# Reading a minibinder interface on a DUF2452 protein

Our target is a DUF2452 domain-containing protein from Verrucomicrobiota, possibly just one domain of it. The site we are looking at is mostly loops, with a few strand residues and a little helix, and it mixes hydrophobic and polar side chains.

Here is the target: MTDNTETPSRAFMPYPVSTLSPPIIPNDLSSFKSRGISEVQRDLQQKLRELREQYLQAIDHFNWNKLVYEASIQFEPVVGQTYYLYAMSRGNVLSMIAPHEWPMRHLATVRLNIDRQWKVEALGATVDSHELFGTVSTAGSSM

And here is our starting minibinder, 89 residues long: SEEVAMAIMNAAARLEAESNRLDDFDEMKRLKQRVLRALRRAIRRVAPPEDVDEDIARGERIIRRIARRLRAKKREEQRLRRRGRGRGA

Predicted complex (target, then binder):
């Protein structure tokens, strides 16, 4: 829908009604407006980058929580305590055994917070979150 | 091997779960010994013969370290309970 009620849409240089009332308009409003639009565009681009980063962080947080809660957990985790997630052929396992004590594939070091959410404190040495969760983030289930 | 890793993880989980129900440190020590024996049997069933001794040594080292942590945690909990610092039953 075109909005044609916009006023005072035309940028006119006012003419003096008489010599007693000279114009006070800046000399070059076009340059002022061009700089203003450019600054608004840069601000928008910065905000979009920040939102994209926040969105990706939220996706990572969800994916890690889903992965931890889907893992085999043979003990009751304690709030504030650090645990270690390992990849195994029958499924992932959450353990209290640190990765330096054995050669199992360490996915992440995680801590349970008071909101029952898992925070990733470290990634395993060979883990890339984008590679690990790429199929989830690409919405491959849209089929 | 993953079968050895599972045996060690299962032993650790058992040690923690049963240890939490105990307040007597002698009972915790006897529990640790039972868990170590079961672990050795489990590793012998699944580890290749050339690796058995090394896998048992690793598993026992891990379980003993966890047992020490659990005893220290229990001792601290009992110490705080005696002081009454913020403990509501």
């Amino acid at each position: 829908m075109t909005d044609n009620t916009e006023t005072p849409s035309r940028a006119f240089m006012p003419y003096p009604v008489s010599t007693l009332s000279p114009p006070i308009i800046p000399n070059d409003l076009s340059s002022f407006k061009s700089r203003g639009i450019s600054e608004v565009q840069r601000d928008l681009q910065q905000k979009l980058r920040e939102l994209r980063e926040q969105y990706l962080q939220a996706i990572d947080h969800f994916n890690w929580n889903k992965l931890v809660y889907e893992a085999s957990i043979q003990f009751e985790p304690v709030v504030g305590q650090t645990y270690y997630l390992y990849a195994m052929s029958r499924g992932n396992v959450l353990s209290m055994i640190a990765p330096h004590e054995w050669p199992m594939r360490h996915l992440a070091t995680v801590r349970l917070n008071i909101d029952r959410q898992w925070k990733v404190e470290a990634l395993g040495a060979t883990v890339d979150s984008h590679e690990l969760f790429g199929t989830v983030s690409t919405a491959g289930s849209s089929m | 091997s993953e079968e050895v890793a599972m045996a060690i993880m299962n032993a650790a989980a058992r040690l923690e779960a049963e240890s939490n129900r105990l307040d007597d440190f002698d009972e915790m020590k006897r529990l640790k010994q039972r868990v170590l024996r079961a672990l050795r049997r489990a590793i012998r069933r699944v580890a290749p013969p050339e690796d058995v001794d090394e896998d048992i040594a690793r598993g026992e080292r891990i379980i003993r370290r966890i047992a020490r942590r659990l005893r220290a945690k229990k001792r601290e909990e009992q110490r705080l309970r005696r002081r009454g610092r913020g403990r509501g039953a």

The binder meets the site with helices 1 and 3. All structures and binding outcomes here are computed, and none has been measured. Each design edits the best binder so far, which I call the incumbent.

## The contacts of helices 1 and 3

We begin on helix 3 with K73R, where the lysine only grazes target V78 and Q81. Against the incumbent, the predicted advantage goes to the variant. Arginine rests on V78 and hydrogen-bonds to Q81, probably helped by its longer reach. Elsewhere, binder E16 gains a hydrogen bond to target Y83, binder R69 bonds to the backbone of target M96, and binder L70 settles against that methionine. We keep K73R.

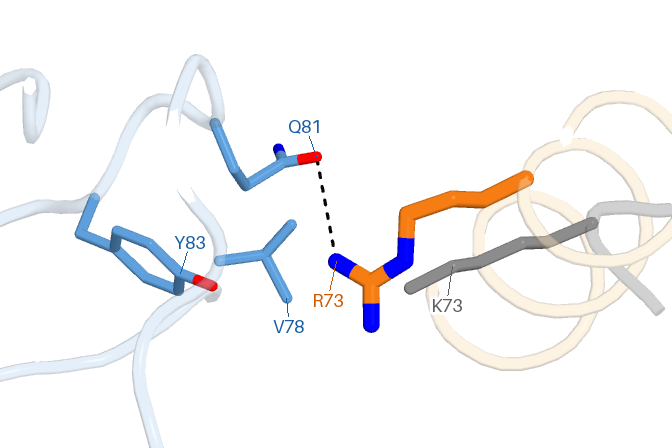
K73R beside target V78, Q81 and Y83, with the old side chain gray, the new one orange and target residues blue. Here and below, any dashes link polar atoms that lie close in one sampled model; only those that persist from model to model count as bonds in the text.

Next is R58Y, also on helix 3, replacing an arginine that just brushes target E101. Computationally, this binder compares unfavorably with the incumbent. Tyrosine picks up a contact with target W102, so the contacts don't explain the loss.

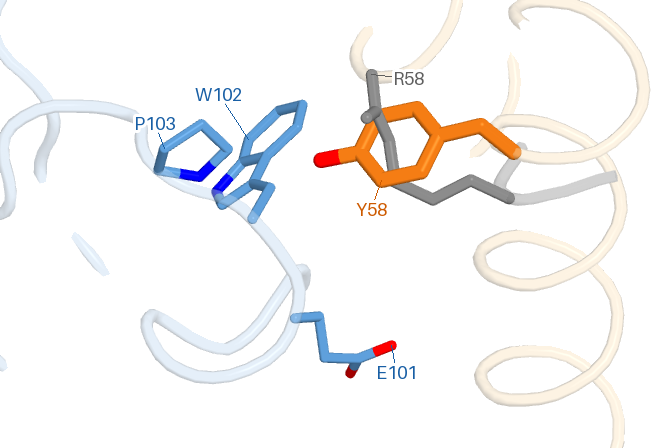
R58Y with target E101, W102 and P103.

On helix 1, I8T changes an isoleucine lying against target W102. The variant's predicted affinity is lower than the incumbent's. Threonine still touches W102, but a smaller, more polar side chain presumably suits that ring less well.

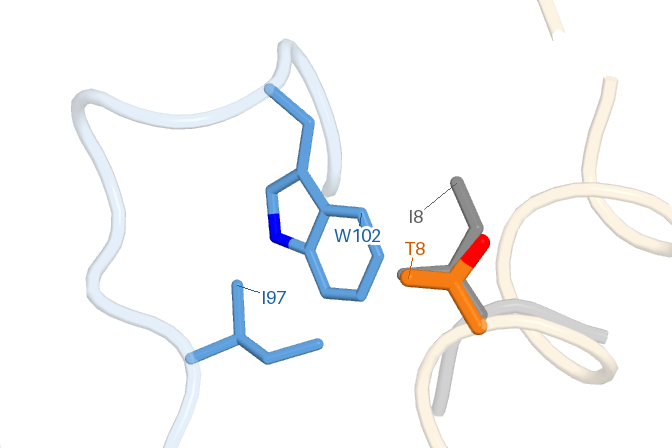
I8T with target I97 and W102.

Now a pair on helix 3, I62K/R69D. The isoleucine sits against target I97 and E101, and the arginine bonds to the backbone of target M96. In the predictions, the pair appears to compromise binding severely. Lysine shifts to target W102, and aspartate finds no stable partner. Either the lost packing or the lost hydrogen bond could be responsible.

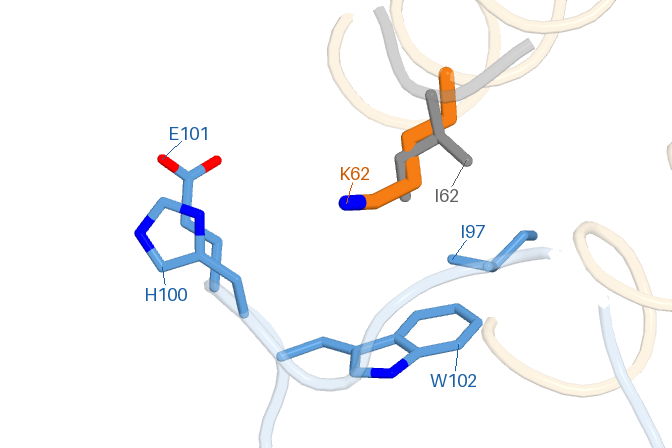
I62K with target I97, H100, E101 and W102.

Back on helix 1, E16Q edits a glutamate that touches target F75 and M96 and hydrogen-bonds to Y83. The binder ends up with worse predicted binding. Glutamine keeps all those contacts, so they offer no explanation, though the negative charge is gone.

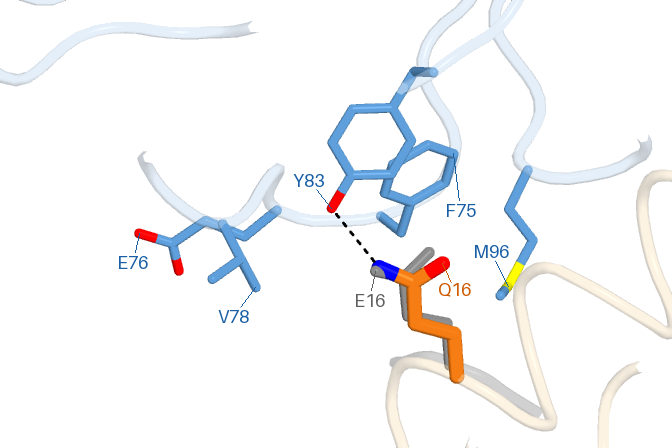
E16Q with target F75, E76, V78, Y83 and M96.

## Around target V78 and I97

R73F replaces the arginine that lies on target V78 and bonds to Q81. In predicted binding, the advantage goes to the incumbent, by a wide margin. Phenylalanine still covers V78 but cannot make the hydrogen bond, which suggests that packing alone is insufficient here.

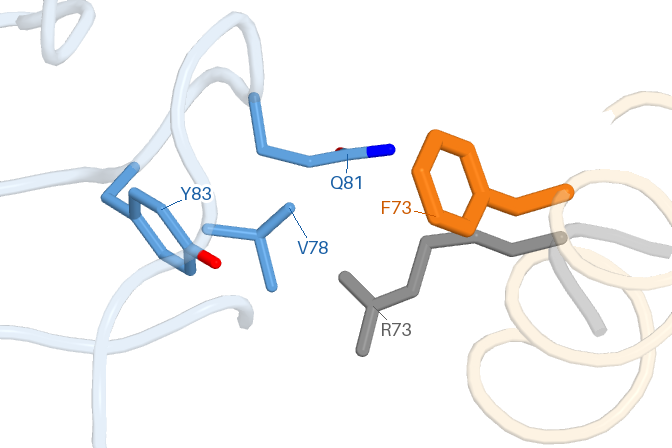
R73F with target V78, Q81 and Y83.

A13Y/I62W edits both helices: the alanine touches target Q74, and the isoleucine touches target I97 and E101. Computationally, this binder compares very unfavorably with the incumbent. No reliable arrangement of the complex emerges, so we have no new contacts to read. Two large rings may crowd the interface, but we cannot single out either.

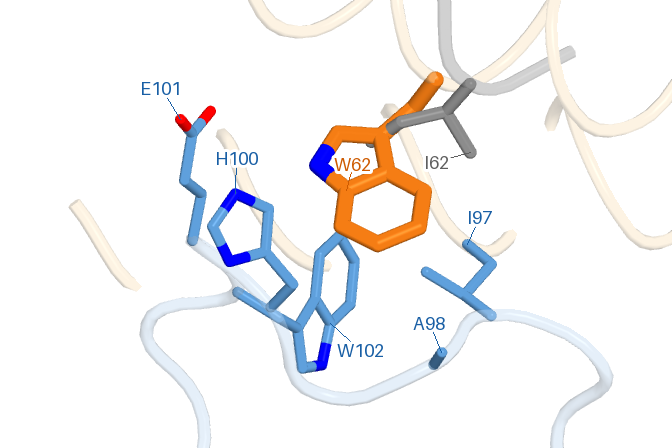
I62W with target I97, A98, H100, E101 and W102.

I62V takes one carbon from that same isoleucine, beside target I97 and E101. The variant's modelled affinity is lower than the incumbent's. Valine holds on to I97 but loses E101, so it seems too short to span both.

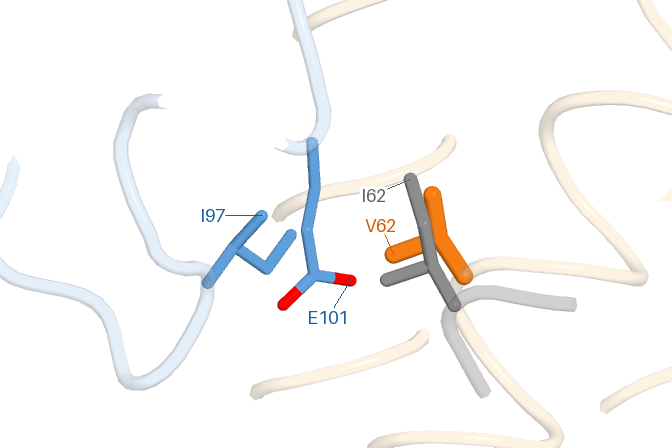
I62V with target I97 and E101.

With R73S we return to the arginine contacting target V78 and Q81. By calculation, the edit appears to compromise binding greatly. Serine makes no lasting contact, and binder R69 loses its bond to the backbone of target M96. Position 73 seems to need reach as well as polarity.

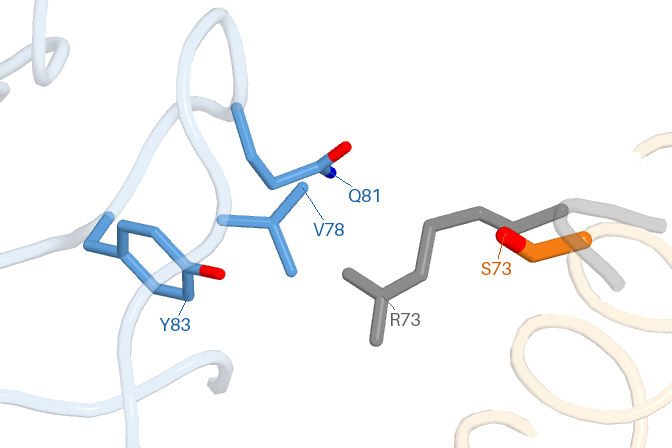
R73S with target V78, Q81 and Y83.

A12V/I62Y changes two residues that meet target I97 from different helices, with the isoleucine also touching target E101. The binder ends up with far worse predicted binding. Valine touches target M96 and I97, tyrosine keeps only I97, and binder E2 gains target M104. But binder R65 loses its salt bridge to target E101, and binder E16 and R69 lose their hydrogen bonds. Added bulk at either position may displace the helices.

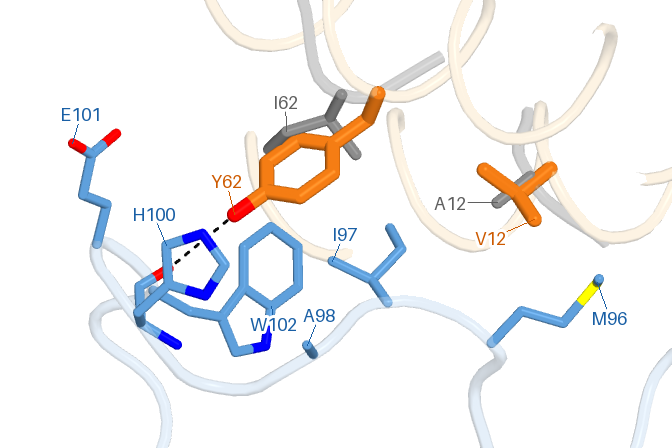
A12V/I62Y with target M96, I97, A98, H100, E101 and W102.

## Around target S95 and W102

M9Q, on helix 1, replaces a methionine nestled against target M88, V93, S95 and W102. Against the incumbent, the computed advantage lies with the variant. Glutamine keeps the last three contacts and hydrogen-bonds to target Q74, S95 and the backbone of L94. Binder N10 also bonds to Q74. These polar partners plausibly outweigh the packing that is lost, including binder M6 on target M88 and binder I8 on target W102. We carry M9Q forward with K73R.

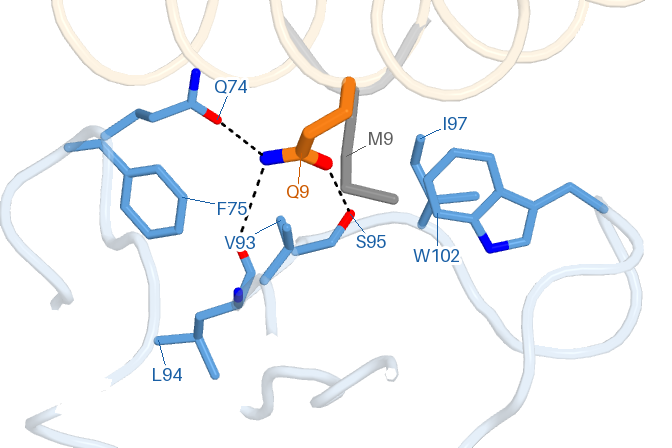
M9Q with target Q74, F75, V93, L94, S95, I97 and W102.

I62Q puts the same amide where isoleucine meets target I97 and E101. Computationally, this binder compares very poorly with the incumbent. Glutamine bonds to the E101 backbone but gives up the packing. Binder Q9 and N10 lose their bonds to target Q74, although binder M6 regains target M88. A hydrogen bond is apparently a poor trade for hydrophobic contact with I97.

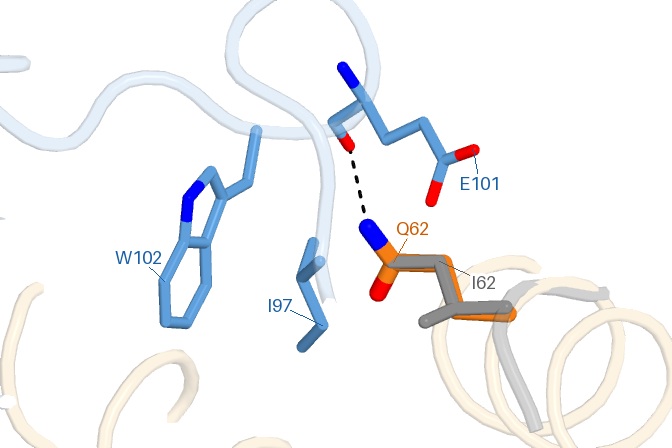
I62Q with target I97, E101 and W102.

R58N edits an arginine that now skims target E101, W102 and P103. Predicted affinity is about the same as the incumbent's. Asparagine only brushes E101, so we are probably exchanging one marginal contact for another. The arginine stays.

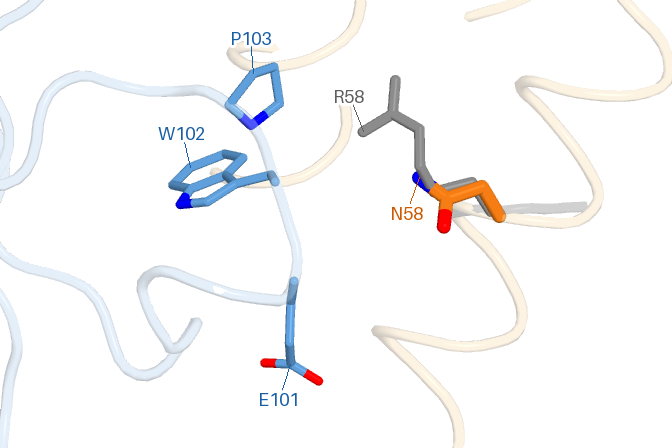
R58N with target E101, W102 and P103.

## Around target M96

E16Y revisits the glutamate that touches target F75 and M96 and bonds to Y83. In the model, the edit appears neutral for binding. Tyrosine preserves those contacts and adds packing against Y83, while binder R65 gains packing against target E101. However, binder L70 leaves target M96, and binder R73 loses its bond to target Q81. Gains and losses may cancel, and we keep the glutamate.

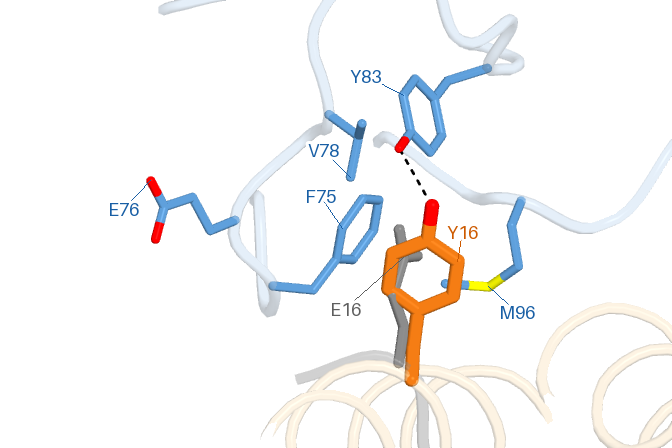
E16Y with target F75, E76, V78, Y83 and M96.

I66L, on helix 3, reshapes a side chain resting on target M96. The binder is expected to bind about as well as before. Leucine makes the same contact, suggesting that either hydrophobic shape serves. The incumbent stands.

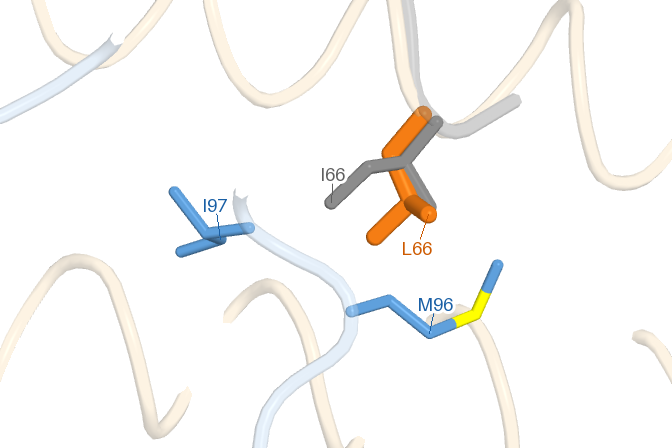
I66L with target M96 and I97.

Now consider Q9A/R69E. The glutamine bonds to target Q74, S95 and the L94 backbone and touches V93, S95 and W102, while the arginine bonds to the backbone of target M96. Against the incumbent, the predicted advantage goes to the variant. Alanine touches only W102, and binder N10 and A13 lose target Q74. Glutamate, however, bonds to target Q81 and lies against M96. Binder R65 takes over the M96 backbone bond and leans on target E101, and binder M6 regains target M88. The rearrangement along helix 3 may repay the lost bonds, but neither edit is tested alone. We keep both.

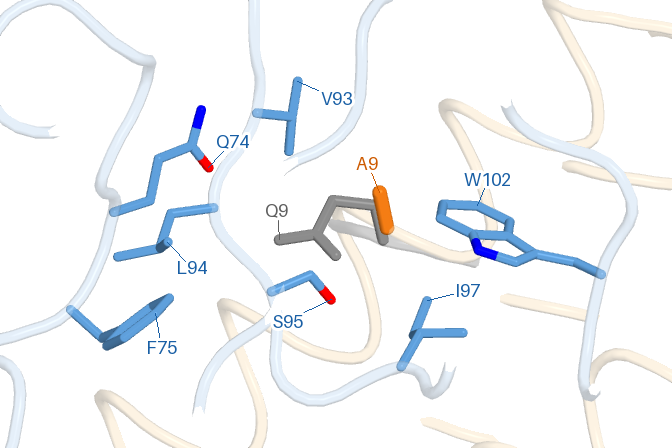
Q9A with target Q74, F75, V93, L94, S95, I97 and W102.

## The whole interface

The best design in the series carries M9A/R69E/K73R relative to the start. It is predicted to bind far better than the start, and its interface is modelled with confidence.

Here is its sequence: SEEVAMAIANAAARLEAESNRLDDFDEMKRLKQRVLRALRRAIRRVAPPEDVDEDIARGERIIRRIARELRARKREEQRLRRRGRGRGA

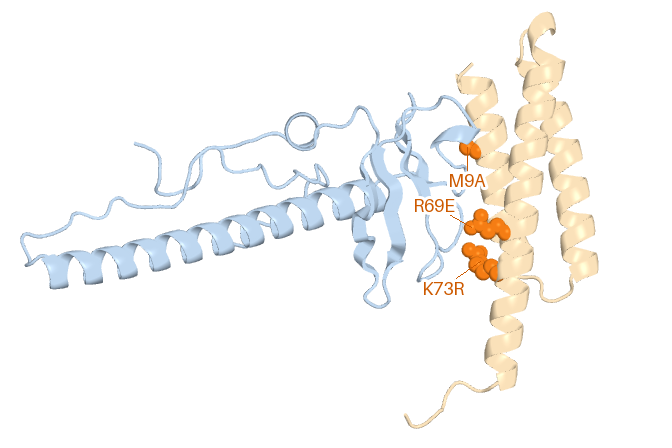
The final complex, with the target pale blue, the binder pale orange and the side chains of M9A/R69E/K73R as orange spheres.

So what does this target want? On binder helix 3, the predictions favor arginine at 73, reaching target V78 and Q81, and isoleucine at 62, spanning target I97 and E101. Binder position 66 accepts isoleucine or leucine against target M96, and binder R65, never edited, supplies the salt bridge to E101.

On helix 1, they favor isoleucine over threonine at 8, and glutamate or tyrosine at 16, facing target Y83. At binder position 9, glutamine beats methionine, and alanine paired with glutamate at 69 does better still.

The predictions argue against phenylalanine or serine at 73, shorter or polar side chains at 62, glutamine at 16 and tyrosine at 58. They also disfavor a large ring at 62 combined with extra bulk at 12 or 13.